# Nanobody design against a bAvd-like domain-containing protein

The target was a bAvd-like domain-containing protein from Eubacterium.

Target sequence: MTESRTLQKIKDMIAYANKALLHFPKIERGGMVQEIKQSMYHLLRLCIQCDQKFYKKNTLQEMSTEKEYIQSLIGIAANRDHKYLDMKKYEIWSNYLVEIGKLIGARMRAESKKS

Starting nanobody, numbered sequentially along the chain: QVQLVESGGGLVQAGGSLRLSCAVSGRTSSSLLIGWFRQAPGKEREFVAGISWSGGSTYVADSAKGRFTISRDNAKNSVYLQMDSLKPEDTALYYCAALPVFLSRPPTDEEWYLYWGQGTQVTVSS

Computed backbone of the complex, before any changes:
């Protein structure tokens, strides 16, 4: 079975993120780094579940929420006071999240057509 | 996920031309940026040129401007680097690299690219 486009994009984002997270301070390994990783892995699990279900509405909604949470966390990491993530890396990571959001949205629209 | 294979390298006289190819496979998304990088012996790898697959937007480094042209052939899933007016200073191992996300302009920092080819050698004799 071919992986969904959504799953592949999430995997690509995680690969990028693991590189970017190496530059975070050691004190954050059990804090913000752990939180971001756990959220990305949870999004990955939700996507696998979504790919296996016929009725996907609740899982797609959870994916949307998780994606927004990741967006918020990297925004905090990039803000002026923390500076854990430079603006170029933030832009790339945000673009992965935008594309994931578009894919989730397309699937939500398809799901709304099911009776 | 993305596999890249470079070809077209070789030995050429100064002032000559070469066309490098980057064959792209394993792709499942239309969003893709391809960059060409080069590394001369003992030097850091540097950006040469890049192209956005969907938008056709290109960018060429100052050292290659006016001499190198980047293009794509979607039917063959390939990106080409046309190198004209070659100089001995262009001697290097040339790599293609992929960033599987949409950006309006190809980034120039190699850190941004996720997938890399093995490289093709270009040697320009004086």
């Amino acid at each position: 079975m071919t992986e969904s486009r959504t799953l592949q994009k999430i995997k690509d984002m995680i690969a990028y993120a693991n590189k970017a997270l190496l530059h975070f301070p050691k004190i954050e390994r059990g804090g913000m780094v752990q939180e971001i990783k756990q959220s990305m892995y949870h999004l990955l699990r939700l996507c696998i579940q979504c790919d296996q279900k016929f009725y996907k509405k609740n899982t797609l909604q959870e994916m949307s929420t998780e994606k927004e949470y990741i967006q918020s966390l990297i925004g905090i990491a990039a803000n002026r006071d923390h500076k854990y993530l430079d603006m170029k890396k933030y832009e790339i990571w945000s673009n992965y999240l935008v594309e994931i959001g578009k894919l989730i949205g397309a699937r939500m629209r398809a799901e709304s057509k099911k009776s | 996920q993305v596999q890249l294979v470079e070809s077209g390298g070789g030995l050429v006289q100064a002032g000559g031309s070469l066309r490098l190819s980057c064959a792209v496979s394993g792709r499942t998304s239309s969003s893709l940026l391809i960059g060409w990088f080069r590394q001369a012996p003992g030097k850091e790898r540097e950006f040469v040129a890049g192209i956005s697959w969907s938008g056709g937007s290109t960018y060429v480094a100052d050292s290659a401007k006016g001499r190198f042209t980047i293009s794509r052939d979607n039917a063959k899933n390939s990106v080409y680097l046309q190198m004209d007016s070659l100089k001995p200073e262009d001697t290097a191992l040339y790599y293609c690299a992929a960033l599987p996300v949409f950006l309006s302009r190809p980034p120039t920092d190699e850190e941004w690219y996720l997938y890399w080819g093995q490289g093709t050698q270009v040697t320009v004799s004086s």

All structures were modelled, and every outcome was a prediction drawn from those models, not a measurement.

## CDR3 positions 100 and 102

Trial 1 made the mutation P100L in the binder's CDR3 loop. P100 hydrogen-bonded through its backbone to target K9 and rested against target D12. The mutation was predicted to be severely damaging, and the starting design remained the parent, the design on which the next trial was built. The variant could not be placed reliably on the target. Proline restricts the backbone, so its loss may have loosened the loop.

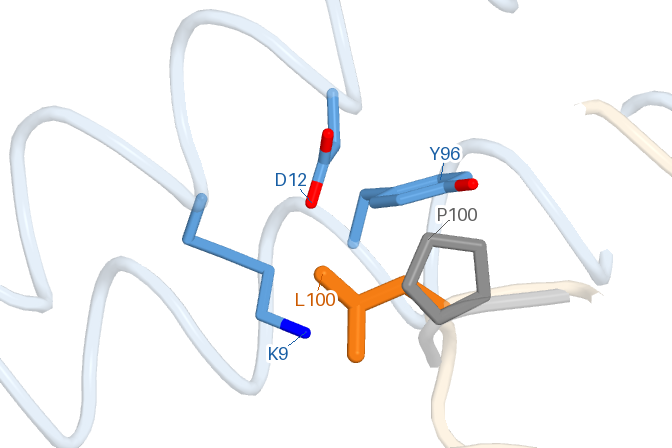
P100L overlaid on the parent's pose, with the old side chain in gray, the new one in orange, and target K9, D12 and Y96 in blue. These views use one predicted model apiece and draw its polar contacts as dashes; the description keeps to bonds found in a majority of the models.

Trial 2 replaced the same proline, beside target K9 and D12, with isoleucine (P100I). This too was predicted to be highly damaging and was discarded. Again no dependable pose emerged, suggesting that even a stiff, beta-branched residue could not stand in for the ring.

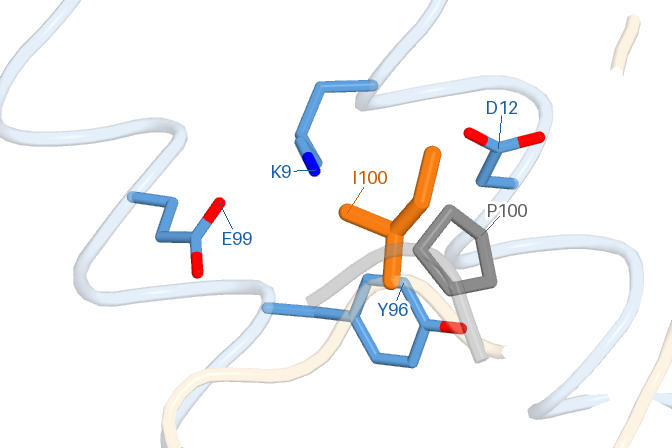
P100I overlaid on the parent's pose, with target K9, D12, Y96 and E99.

Trial 3 tested F102R, at a residue whose backbone hydrogen-bonded to target N95 and E99. Predicted to be advantageous, it gave the new parent. R102 kept both bonds and also lay against E99, while binder R27 in CDR1 gained a salt bridge to target D12. A positive side chain probably suited the acidic E99 better than a phenyl ring did.

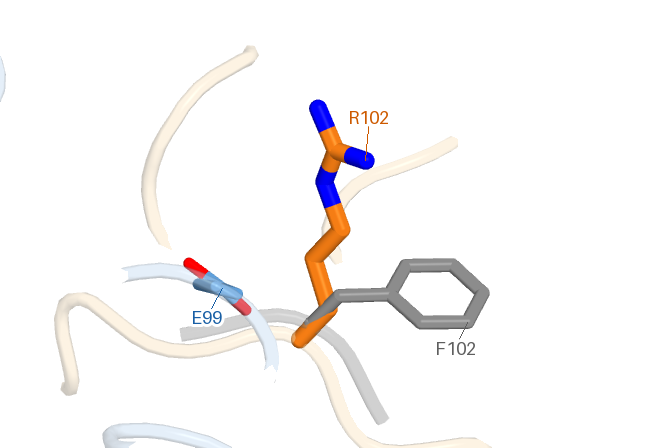
F102R beside target E99.

## Both ends of CDR3, facing target D12 and Y16

Trial 4 introduced L114F where the leucine contacted target D12, A15, Y16 and K19. The predicted effect was strongly damaging, so leucine stayed. The model found no trustworthy arrangement for the complex, perhaps because a rigid ring was too bulky for this stretch of helix.

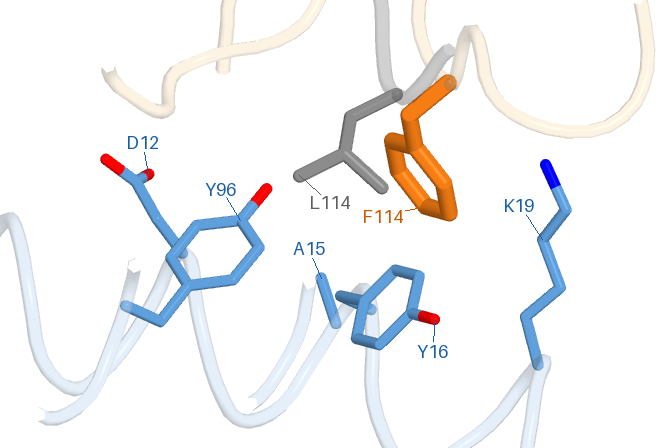
L114F with target D12, A15, Y16, K19 and Y96.

In trial 5, Y115K replaced a tyrosine that hydrogen-bonded to target D12. It was predicted to be damaging and was not kept. Although lysine could in principle pair with aspartate, K115 made no lasting contact with the target. The tyrosine ring likely positioned its donor group in a way that a flexible chain did not.

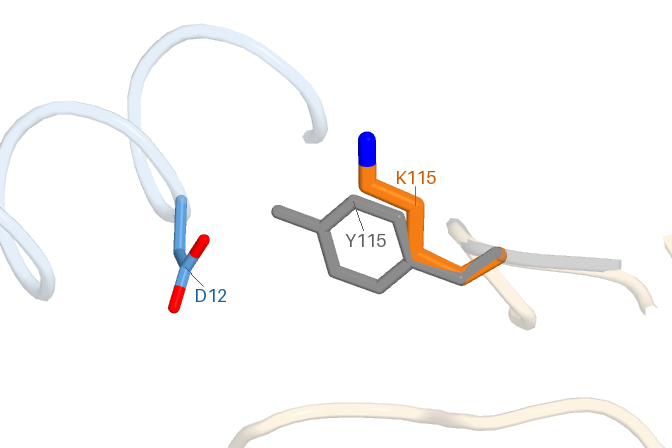
Y115K with target D12.

Trial 6 applied P100I to the parent carrying R102, in which the proline still bonded to target K9 and touched D12. Once more the mutation was predicted to be very damaging, and it was dropped. The pose was uncertain, so R102 had evidently not relieved the need for proline.

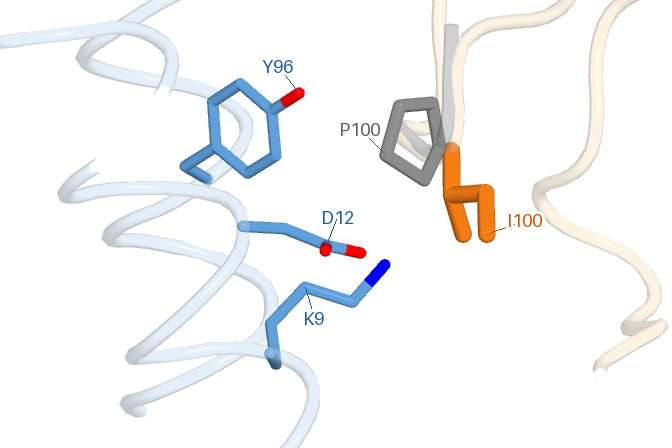
P100I with target K9, D12 and Y96.

Trial 7 made W112F, at a tryptophan lying against target Y16, K88, K89 and I92. The smaller ring was predicted to be advantageous and was carried forward. F112 touched the same four residues, so the contacts alone did not explain the gain. Phenylalanine may have fitted this particular patch more comfortably.

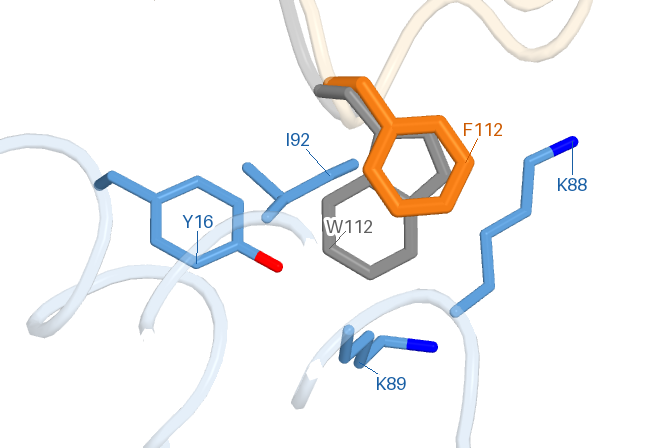
W112F among target Y16, K88, K89 and I92.

## CDR1 and the CDR3 residues along target I92 to E99

Trial 8 placed S29Y in CDR1, where the serine had no persistent target contact. The mutation was predicted to be tolerated, with no clear change, and the parent was retained. Y29 did not engage the target either, which probably explained why its bulk mattered little.

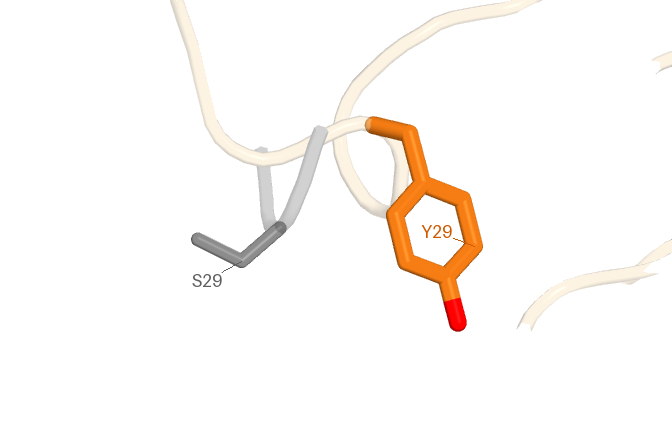
S29Y, with the parent overlaid on the variant's pose and no target residue near enough to draw.

Trial 9 combined S31Q, P100H and L103R. In the parent, S31 grazed target K9 and E99, P100 bonded to K9 and contacted D12 and Y96, and L103 lay against I92 and N95. Together the mutations were predicted to be severely damaging, and none was kept. No reliable pose was obtained. The earlier substitutions at position 100 made the loss of proline a plausible cause, but this trial could not separate the three.

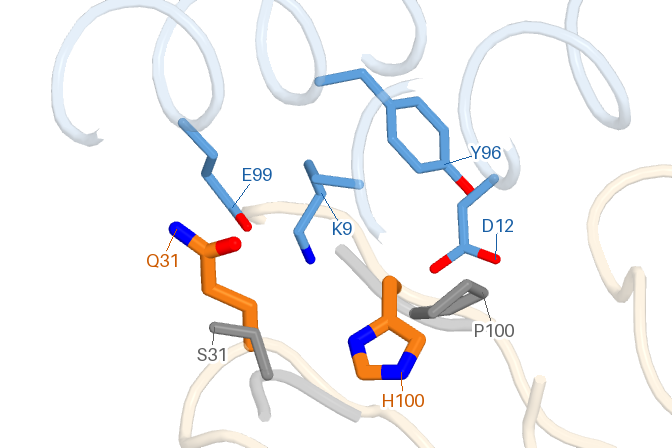
P100H and S31Q overlaid on the parent's pose, with target K9, D12, Y96 and E99.

Trial 10 combined L32Q, V101L and F112W. L32 had no stable target contact, V101 touched target N95 and Y96, and F112 sat against Y16, K88, K89 and I92. The set was predicted to be strongly advantageous, and all three mutations entered the parent. Q32 still made no regular contact, while L101 reached E99 as well as N95 and Y96. The restored W112 occupied a different site than before, against target E91, I92 and N95.

Other contacts shifted too. Binder D109 gained a salt bridge to target K88, while binder R102 and E111 came near like charges, target R5 and D86 respectively. The backbone bonds from R102 to target N95 and from E111 to target K19 disappeared, as did the contact of L103 with target I92. CDR3 seemed to have settled into a better overall fit, though this trial alone could credit no single mutation.

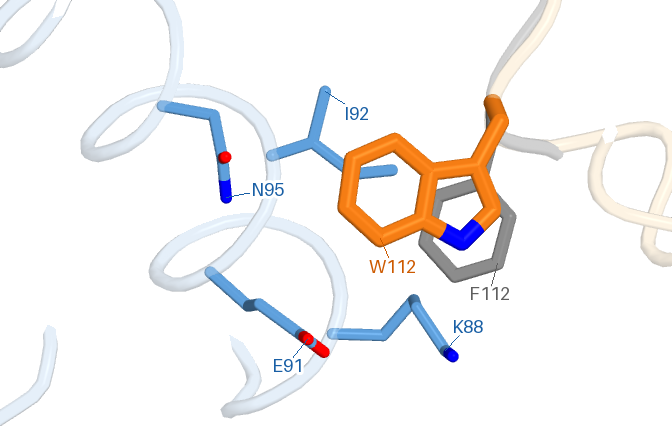
F112W, with the parent overlaid on the variant's pose, beside target K88, E91, I92 and N95.

Trial 11 tested L101P, at the leucine spanning target N95, Y96 and E99. Proline here was predicted to be highly damaging and was rejected. The variant had no well-defined pose. Proline probably both removed the leucine's reach and forced an unsuitable backbone shape, even though it was favored one position earlier.

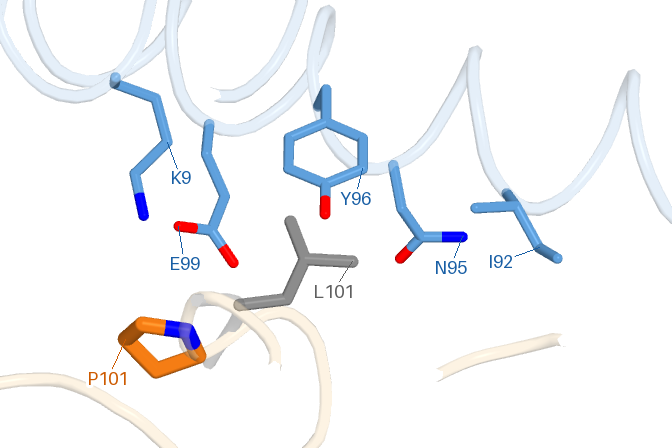
L101P overlaid on the parent's pose, with target K9, I92, N95, Y96 and E99.

In trial 12, S29G removed a side chain that now brushed target Q8. The prediction was neutral: glycine was tolerated, and the parent stayed unchanged. G29 made no consistent contact. With both tyrosine and glycine accepted, position 29 appeared to contribute little.

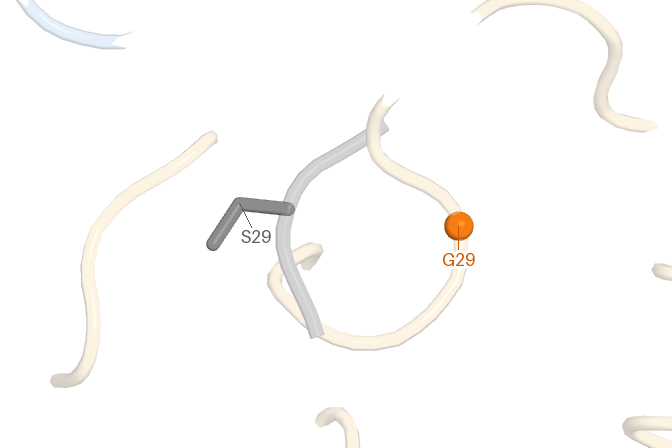
S29G, with the parent overlaid on the variant's pose and no target residue within drawing range.

Trial 13 made W112F, this time with the tryptophan against target E91, I92 and N95. In this parent the mutation was predicted to be damaging, so W112 remained. F112 returned to the patch formed by Y16, K88, K89 and I92. Binder L101 picked up target I92, and L103 picked up N95. Binder E111 left target I92 and D86, and took over from L114 in making a backbone bond to K19.

This trial isolated position 112 and showed that tryptophan helped once Q32 and L101 were present. The same mutation had gone the opposite way in trial 7. A reasonable inference was that phenylalanine suited the patch near Y16, whereas tryptophan did better when the loop let it reach E91 and N95.

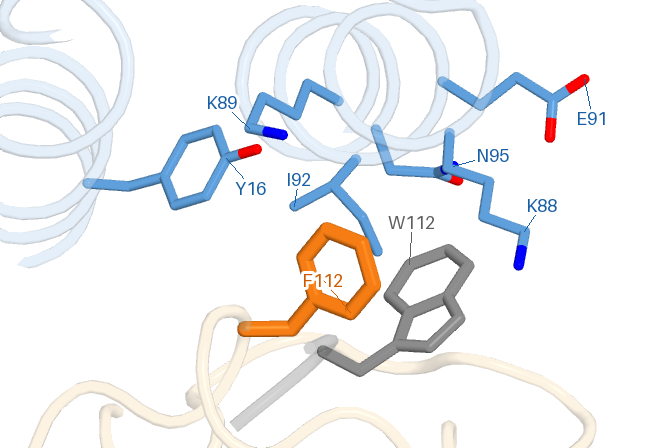
W112F with target Y16, K88, K89, E91, I92 and N95.

Trial 14 introduced L101Y at the leucine contacting target N95, Y96 and E99. A strongly damaging effect was predicted, and leucine was kept. Y101 hydrogen-bonded to the backbone of target I92 and still touched N95 and Y96, but no longer E99. Its neighbor R102 lost both its backbone bond and its packing with E99. The ring likely displaced this part of the loop, at a cost that one new hydrogen bond could not repay.

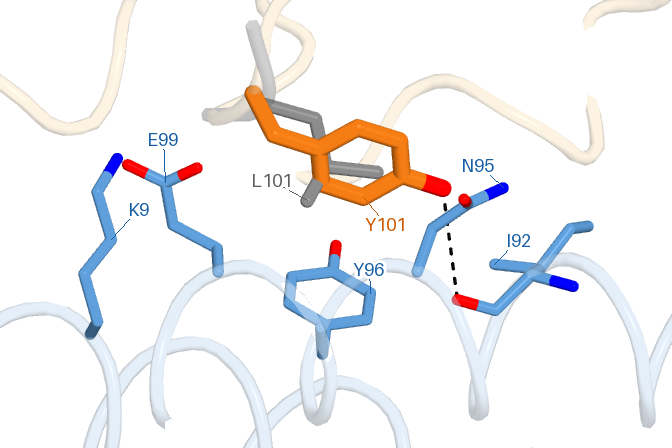
L101Y with target K9, I92, N95, Y96 and E99.

Trial 15 brought together R27A, L101W and L103Y. R27 had contacted target T2, E3 and Q8, forming a salt bridge with E3. L101 lay against N95, Y96 and E99, and L103 only skimmed N95. The combination was predicted to be very damaging and was set aside. A27 retained only Q8, while W101 and Y103 kept the partners of the leucines they replaced. Binder R102 moved away from target R5 but again lost its hold on E99. That echoed trial 14 and pointed to aromatic bulk at position 101, although the missing salt bridge or Y103 could also have contributed.

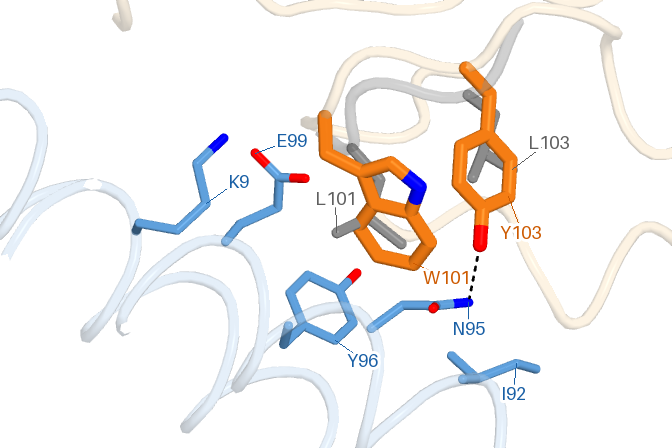
L101W and L103Y with target K9, I92, N95, Y96 and E99.

## The charged patch at target D86, K88 and K89

Trial 16 shortened an acidic side chain with E111D. E111 formed a salt bridge with target K89, lay against K88 and I92, and sat near the like charge of D86. The mutation was predicted to be tolerated, making little difference, and was not adopted. D111 only grazed target Y16 and I92, and binder L114 lost its packing against K19. Relief from repulsion by D86 may have offset the lost contacts.

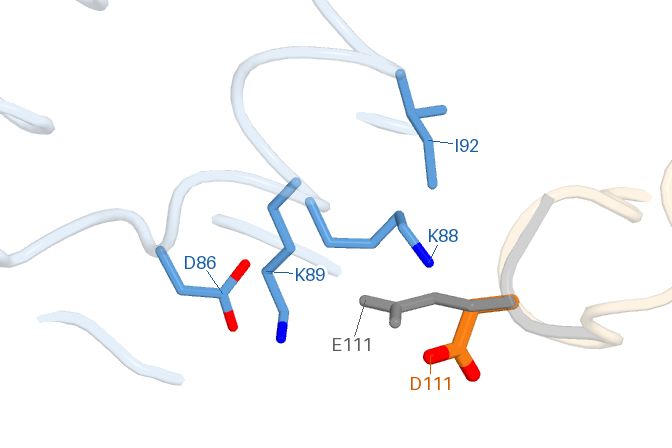
E111D with target D86, K88, K89 and I92.

## The whole interface

The best design was the one from trial 10. It differed from the start by L32Q, V101L and F102R, with position 112 back at tryptophan, and together these mutations were predicted to be strongly advantageous.

Final sequence: QVQLVESGGGLVQAGGSLRLSCAVSGRTSSSQLIGWFRQAPGKEREFVAGISWSGGSTYVADSAKGRFTISRDNAKNSVYLQMDSLKPEDTALYYCAALPLRLSRPPTDEEWYLYWGQGTQVTVSS

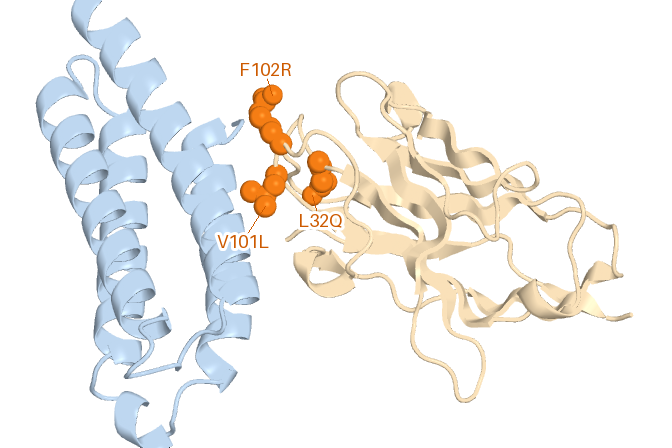
The final complex, with the target in pale blue, the binder in pale orange, and the side chains that differ from the start as orange spheres.

The predictions favored a binder that met this target's helices mainly through CDR3. They called for proline at 100 beside target K9, D12 and Y96, an aliphatic residue such as leucine at 101 across N95, Y96 and E99, and arginine at 102 against E99. Both aromatic residues tried at 112 contacted target I92, with tryptophan preferred alongside Q32 and L101. Leucine was favored at 114 against target D12, A15, Y16 and K19, as was a hydrogen-bonding tyrosine at 115 facing D12.

Binder R27, D109 and E111 added modelled salt bridges to target E3, K88 and K89 respectively, though the first two were never mutated alone and the third appeared dispensable. Position 29 accepted both large and small residues. The predictions argued against replacing P100, putting proline or a large aromatic at 101, enlarging L114 to phenylalanine, or exchanging Y115 for lysine.